# A nanobody against methylmalonyl-CoA mutase

An aspartate in a loop of the target, methylmalonyl-CoA mutase from Candidatus Rokubacteria, meets both a lysine and an arginine of the starting nanobody. Elsewhere, the nanobody's CDR3 pairs with the target's N-terminal strand, and CDR1 lies against its C-terminal tail.

Target sequence, possibly a single domain: MGTQVAARRIRVLLVKTGLDGHDRGVLVVAKALSHAGMEVIYGGLHLRPGQIAKVAAEESVDVVGLSSLSDNHRALVPRIMEELKKVGLDDVMVLLGGFIQDEDVPVMKAAGVAEVFGVGTRLEDIAKYIRTHVRPA

Starting nanobody: EVQLVESGGGLVQAGGSLRLSCAASGSTSRITKRRWYRQAPGKQRELVASITRGGSISYVDSVKGRFTISRDNAENTLYLQMNSLKPEDTAVYYCWDMVAGELIIEYWGQGTQVTVSS

A model of the two together, with the target as the first chain:
């Protein structure tokens, strides 16, 4: 019994953060990433930070994508990062998208977000970013 | 193209220590992440500890303060020092290495049994 080798698609967990029930944009991203050859798990609406981390661990994801439309990213992102660390996933790529004010971008990156995608970002640019940066740890 | 050989498992009394090793050979320069996983009887495989190429380390809470992941890049060997072992640490422990490209390529060692008696 030697070394076992498994090949799989890049696995992305997408979550809409915040209290509104509007998820149209995150579902468009999910479809685009799936068409780009990734395995997308849509975590839905209203997940708490600990639930996000639990799903990320259970599904063995490479990427967690967070969509924010309501300014709650300042409070939620650091807590999501803490919960990911508690389950041993400090090495997972975290992306943040949505209505993110320019002054928040450095704060989110300092908290551990790999990249922030604003309104109007082309869907293929998100897919390209994931492919080119999942390599670095 | 990457080969992983695990060693160091065995039977130990609660409170004891074991050191697991995972020697990697082959195309090791492309490995970007290394992790230890474990699988207890009747349970799903779970992450224990990870280390990145850049040296970032993380642990699942249940092993923090007791387990230490480390590596020897010259020998391409990953270690897991396990102290203060408990019966709930009983599991098969697996070394895991990742290479990323168009696909994620995962390499798994054969596993080494750790049994902690009460």
């Amino acid at each position: 019994m030697g070394t076992q080798v498994a090949a799989r698609r890049i696995r992305v967990l997408l979550v809409k953060t915040g209290l509104d029930g509007h998820d149209r944009g995150v579902l468009v991203v999910a479809k685009a990433l799936s068409h780009a050859g990734m395995e997308v798990i849509y975590g839905g609406l209203h997940l708490r930070p600990g639930q996000i981390a639990k799903v990320a661990a259970e599904e063995s994801v490479d990427v967690v994508g967070l969509s924010s439309l309501s300014d709650n990213h300042r409070a939620l992102v650091p807590r999501i990062m803490e919960e990911l660390k508690k389950v041993g996933l400090d090495d997972v790529m975290v992306l943040l998208g949505g209505f993110i004010q320019d002054e928040d971008v450095p704060v989110m990156k300092a908290a551990g977000v790999a990249e922030v995608f604003g309104v109007g970002t082309r869907l293929e640019d998100i897919a390209k970013y994931i492919r080119t940066h999942v390599r670095p740890a | 193209e990457v080969q992983l050989v695990e060693s160091g498992g065995g039977l130990v009394q609660a409170g004891g220590s074991l050191r697991l090793s995972c020697a990697a050979s082959g195309s090791t320069s492309r490995i970007t992440k290394r992790r230890w996983y474990r699988q207890a009887p009747g349970k799903q495989r779970e992450l224990v500890a990870s280390i990145t190429r850049g040296g970032s380390i993380s642990y699942v809470d249940s092993v923090k303060g007791r387990f230490t992941i480390s590596r020897d890049n010259a020998e391409n060997t990953l270690y897991l020092q396990m102290n203060s072992l408990k019966p709930e640490d009983t599991a098969v422990y697996y070394c895991w290495d990742m290479v990323a490209g168009e696909l994620i390529i995962e390499y798994w060692g054969q596993g080494t049994q750790v049994t902690v008696s009460s």

Each round alters the parent, the best design so far. All structures and outcomes are predictions from a model, and none has been checked by experiment.

## Around the C-terminal tail and the G88–D91 loop

Problem 1. What does M98R do in the nanobody's CDR3?

Solution. It ranks far worse. M98 only grazes target D62 and V134. An arginine might seem suited to that aspartate, but the variant has no reliable modelled pose, so contacts cannot explain the result.

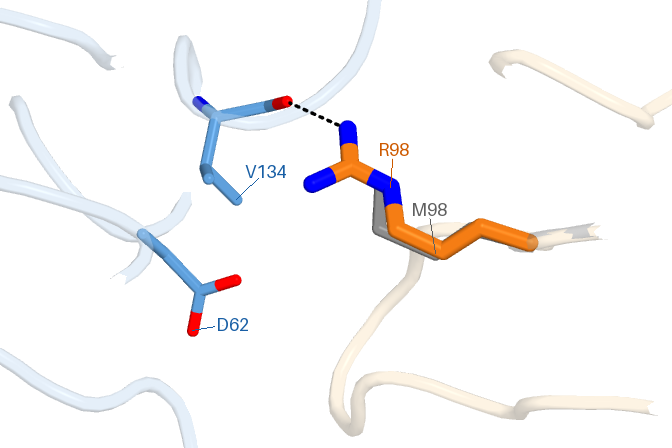
M98R with target D62 and V134, showing the old side chain in gray, the new in orange and target residues in blue. Here and below, any dashes link polar atoms that lie close in one sampled model; the text counts only contacts that most of the models share.

Problem 2. How does T32D, in CDR1, compare with the parent?

Solution. It comes out ahead in the prediction and is carried forward. T32 rests against target R135; D32 keeps that contact, adds a salt bridge to it and reaches target P136. Neighbouring binder K33 also gains a salt bridge with target D91 and contact with P136. Pairing opposite charges probably accounts for the benefit.

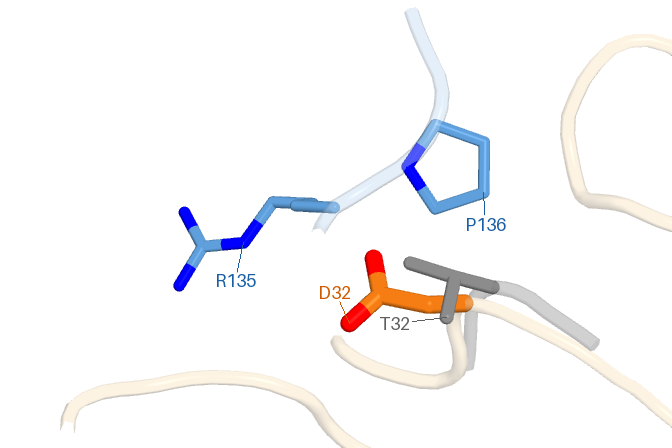
T32D beside target R135 and P136.

Problem 3. What happens with S58G in CDR2?

Solution. The ranking hardly moves, and the parent stays. S58 hydrogen-bonds to the backbone of target G88, whereas glycine only brushes G88 and D90. Binder K33 loses its salt bridge with target D91, while binder T52 gains contact with that residue. The serine's hydrogen bond appears dispensable.

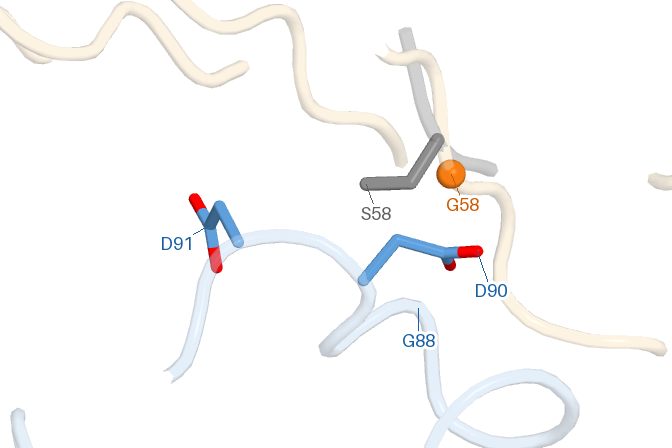
S58G with target G88, D90 and D91.

Problem 4. How does G54N, also in CDR2, fare?

Solution. It ranks about level with the parent and is not kept. Both glycine and asparagine scarcely reach target A137, so the added amide seems to find no partner.

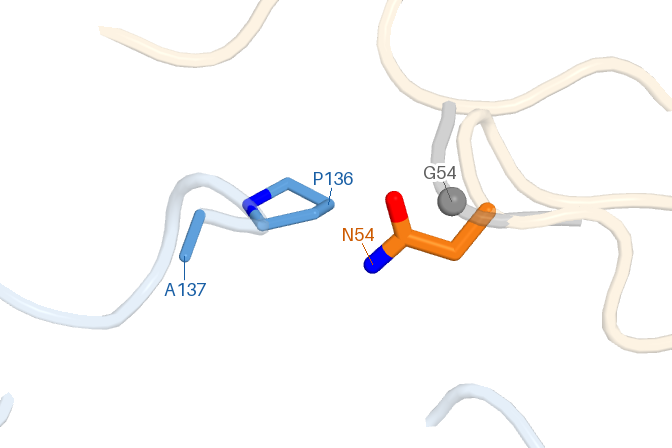
G54N near target P136 and A137.

Problem 5. What follows from D32Q+I105M, in CDR1 and CDR3?

Solution. The pair is predicted to destabilize the complex greatly. Q32 still lies against target R135 and P136 but, being neutral, forms no salt bridge. Binder K33 also loses its bridge to target D91, and binder L47 its contact with target L89. M105 touches target A7 as isoleucine did. The lost charge is the likelier cause, though the changes are not separated.

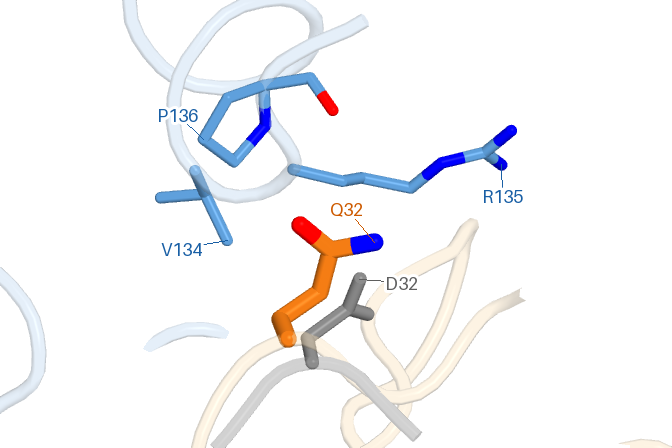
D32Q with target V134, R135 and P136.

Problem 6. Where does D32Y+S58A rank?

Solution. It ranks worse than the parent. Y32 touches target P136 but gives up R135, and binder K33 loses both its salt bridge to target D91 and its P136 contact. A58 sits against target G88 and D90, with no hydroxyl for a hydrogen bond. Since removing that hydroxyl cost little in round 3, suspicion falls on the tyrosine.

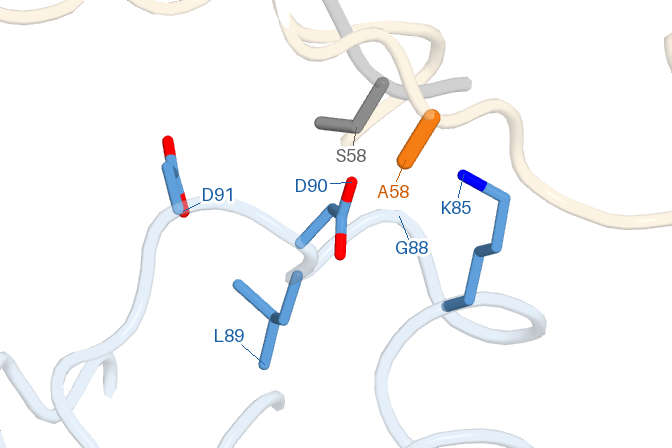
S58A beside target G88, L89, D90 and D91.

## CDR3, CDR1 and their target partners

Problem 7. What is the effect of E102Q+I104W in CDR3?

Solution. These changes are expected to hurt badly. In the parent, E102 makes only glancing contact with target I10 and R131, while I104 shares a backbone hydrogen bond with target R8 and fits against R8, I10 and D62. The variant cannot be placed with confidence. Tryptophan may be too bulky here, but the loss of glutamate's charge could also matter.

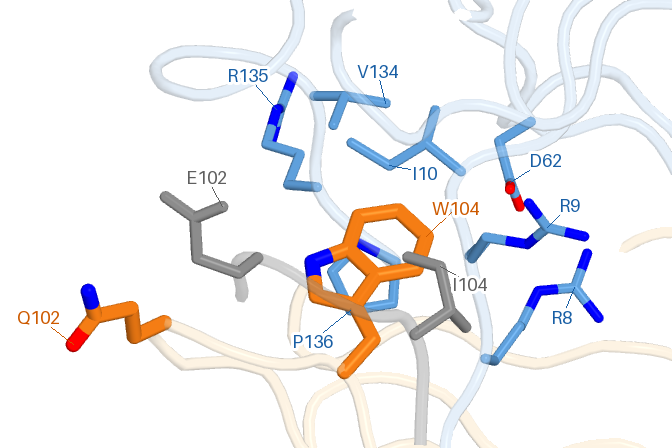
E102Q+I104W with target residues including R8, I10 and D62.

Problem 8. How does T28I+D32L, within CDR1, turn out?

Solution. It comes out far behind in the prediction. Binder position 28 has no lasting target contact in either form. L32 touches target P136 but loses the packing and salt bridge with R135. New hydrogen bonds, from binder S50 to target G88 and from binder G101 to target R135, evidently do not compensate. Leucine probably suits this charged neighbourhood poorly.

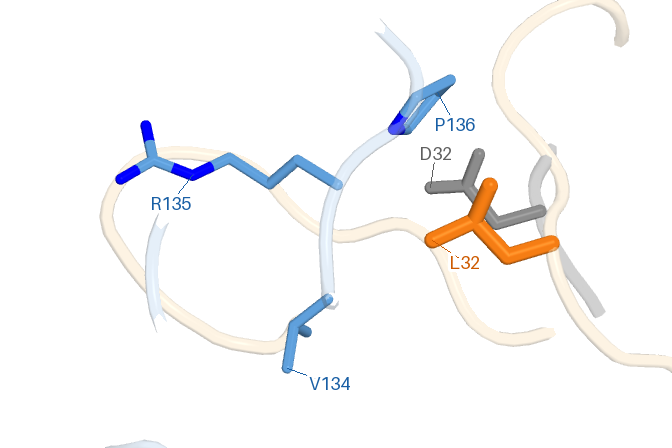
D32L with target V134, R135 and P136.

Problem 9. What does M98R+V99I do in CDR3?

Solution. The pair is predicted to stabilize the complex, and this design becomes the parent. M98 had no steady target contact, whereas R98 forms a salt bridge with target D62 and a hydrogen bond to the backbone of target V134. Arginine's long, positive side chain can serve both partners. Binder position 99 makes no stable contact before or after, and binder I105 loses its packing against target A7.

M98R alone ranked far worse in round 1, so arginine cannot take all the credit. It may need I99, the D32 acquired since then, or both.

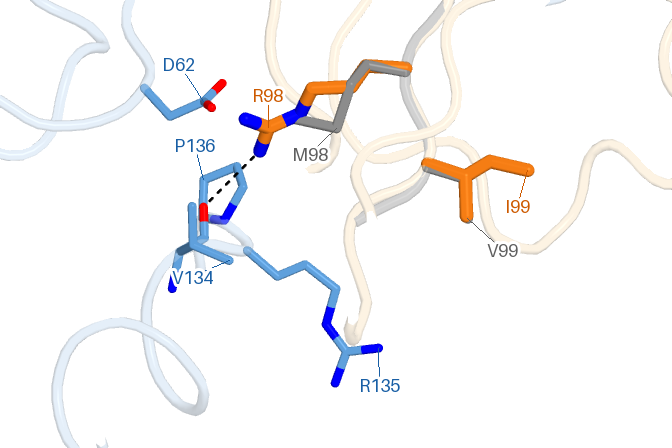
M98R+V99I with target D62, V134, R135 and P136.

Problem 10. How does R35K+R98I, spanning CDR1 and CDR3, compare?

Solution. It ranks far worse. R35's salt bridge to target D91 disappears, as do R98's links to target D62 and V134, and neither replacement holds a contact. Binder K33 loses its hydrogen bond to target D91, and binder L47 leaves target G88 and L89. Lysine keeps the charge but may lack arginine's reach, while isoleucine offers neither. Their shares of the damage are unknown.

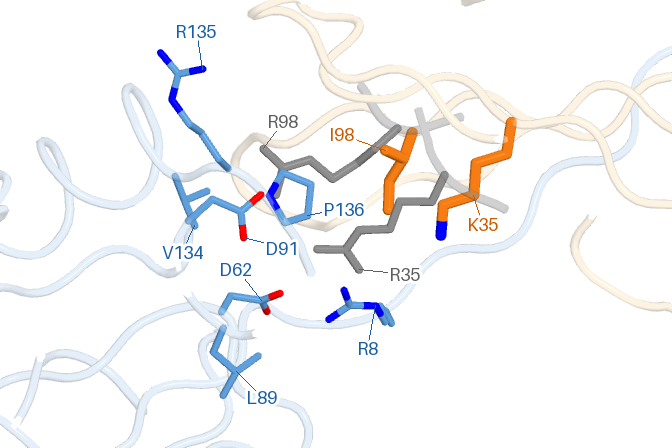
R35K+R98I with target residues including D62, D91 and V134.

Problem 11. What is predicted for K33R+G101T, in CDR1 and CDR3?

Solution. The combination is expected to hurt. R33 preserves lysine's hydrogen bond and salt bridge with target D91 but no longer touches target P136. G101 skims target I10, and T101 has no steady partner. Binder D32 and A100 both lose packing against target R135, suggesting that one or both larger side chains disturb the fit along the tail.

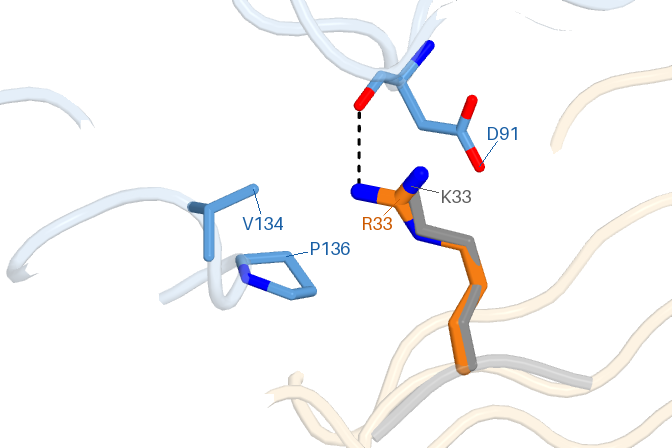
K33R with target D91, V134 and P136.

## Where CDR2 and CDR1 meet the loop and tail

Problem 12. What does G54N do in the present parent?

Solution. The prediction is essentially unchanged, and glycine stays. Either residue just brushes target A137, and binder T52 loses contact with target P136 at no evident cost.

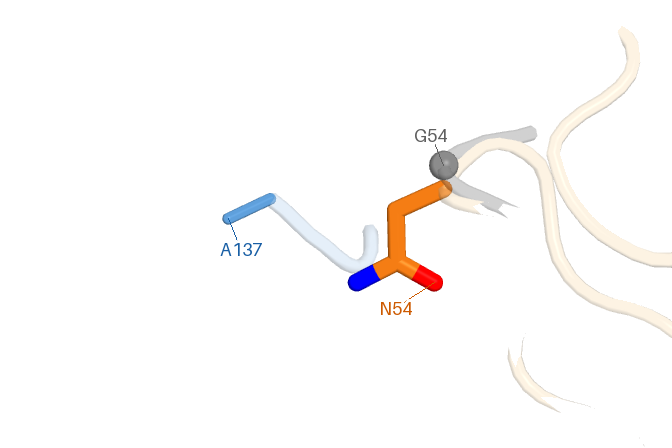
G54N near target A137.

Problem 13. How does S56I+S58G fare in CDR2?

Solution. It ranks better, and both changes are carried forward. S56 had no steady partner, but the larger I56 leans on target D90. G58 gives up serine's hydrogen bonds to target G88 and D90, while binder S50 switches its hydrogen bond from target D91 to the G88 backbone. S58G alone made little difference in an earlier parent, so isoleucine's packing plausibly supplies the gain, perhaps with glycine making room.

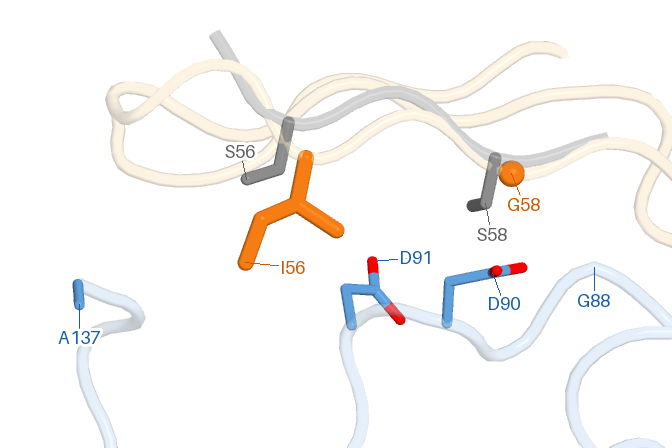
S56I+S58G with target G88, D90, D91 and A137.

Problem 14. What is the effect of D32M in CDR1?

Solution. The design falls far behind in the prediction. In this parent, D32 lies against target R135 and P136, although its salt bridge is no longer seen. With methionine, no dependable pose emerges. This isolated change suggests that a short, acidic side chain matters beside the target's arginine even without a persistent bridge.

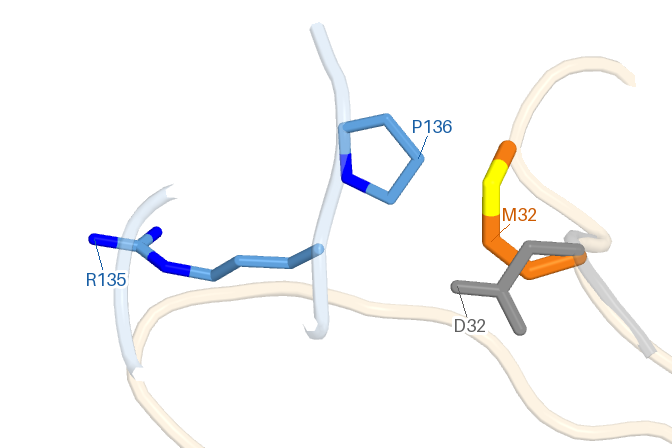
D32M beside target R135 and P136.

Problem 15. Where does S50H+I105L, in CDR2 and CDR3, rank?

Solution. It ranks worse, so the parent stands. H50 trades serine's hydrogen bond to the target G88 backbone for one to target D90, and presses against D90 and D91. L105 makes fuller contact with target A7 than isoleucine did. However, binder I56 loses target D90, and binder Q110 loses target M1. Histidine may crowd out I56, though the leucine could also contribute.

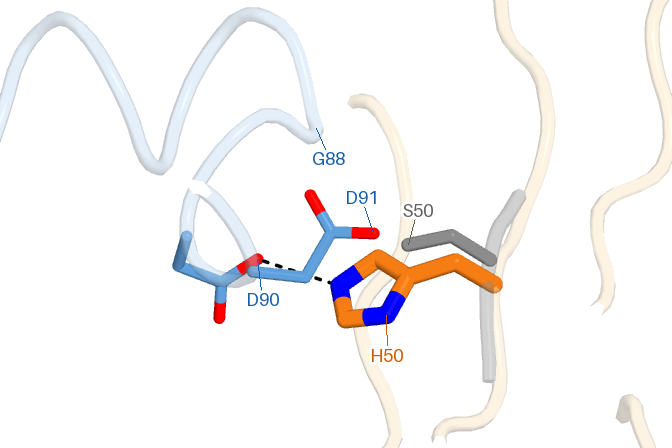
S50H with target G88, D90 and D91.

## The whole interface

The best design comes from round 13 and carries T32D+S56I+S58G+M98R+V99I. It ranks far better than the start, and its interface is confidently predicted.

Final nanobody: EVQLVESGGGLVQAGGSLRLSCAASGSTSRIDKRRWYRQAPGKQRELVASITRGGIIGYVDSVKGRFTISRDNAENTLYLQMNSLKPEDTAVYYCWDRIAGELIIEYWGQGTQVTVSS

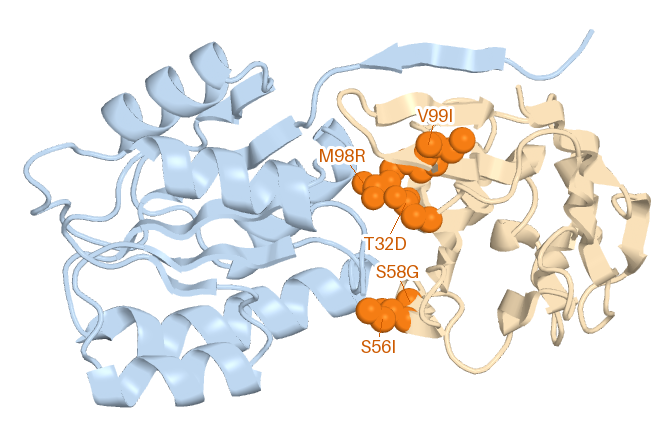
The final complex, with the target in pale blue, the binder in pale orange and side chains that differ from the start as orange spheres.

Along the N-terminal strand, the predictions favor keeping the backbone pairing of binder I104, E106 and W108 with target R8, A6 and Q4, where E106 also forms a salt bridge with R8. At the target's G88–D91 loop, they favor a small, polar residue at binder position 50 and isoleucine at 56, accompanied by glycine at 58. Asparagine at binder position 54 offers no advantage.

Above all, the predictions favor matched charges of suitable shape: binder D32 beside target R135, binder K33 and R35 at target D91, and binder R98 at target D62, the last supported only alongside binder D32 and I99. They argue against neutral replacements for D32. With less certainty, because the changes came in pairs, they also argue against swapping lysine and arginine at binder positions 33 and 35, removing the charge at 98, or placing bulky rings at 50 and 104.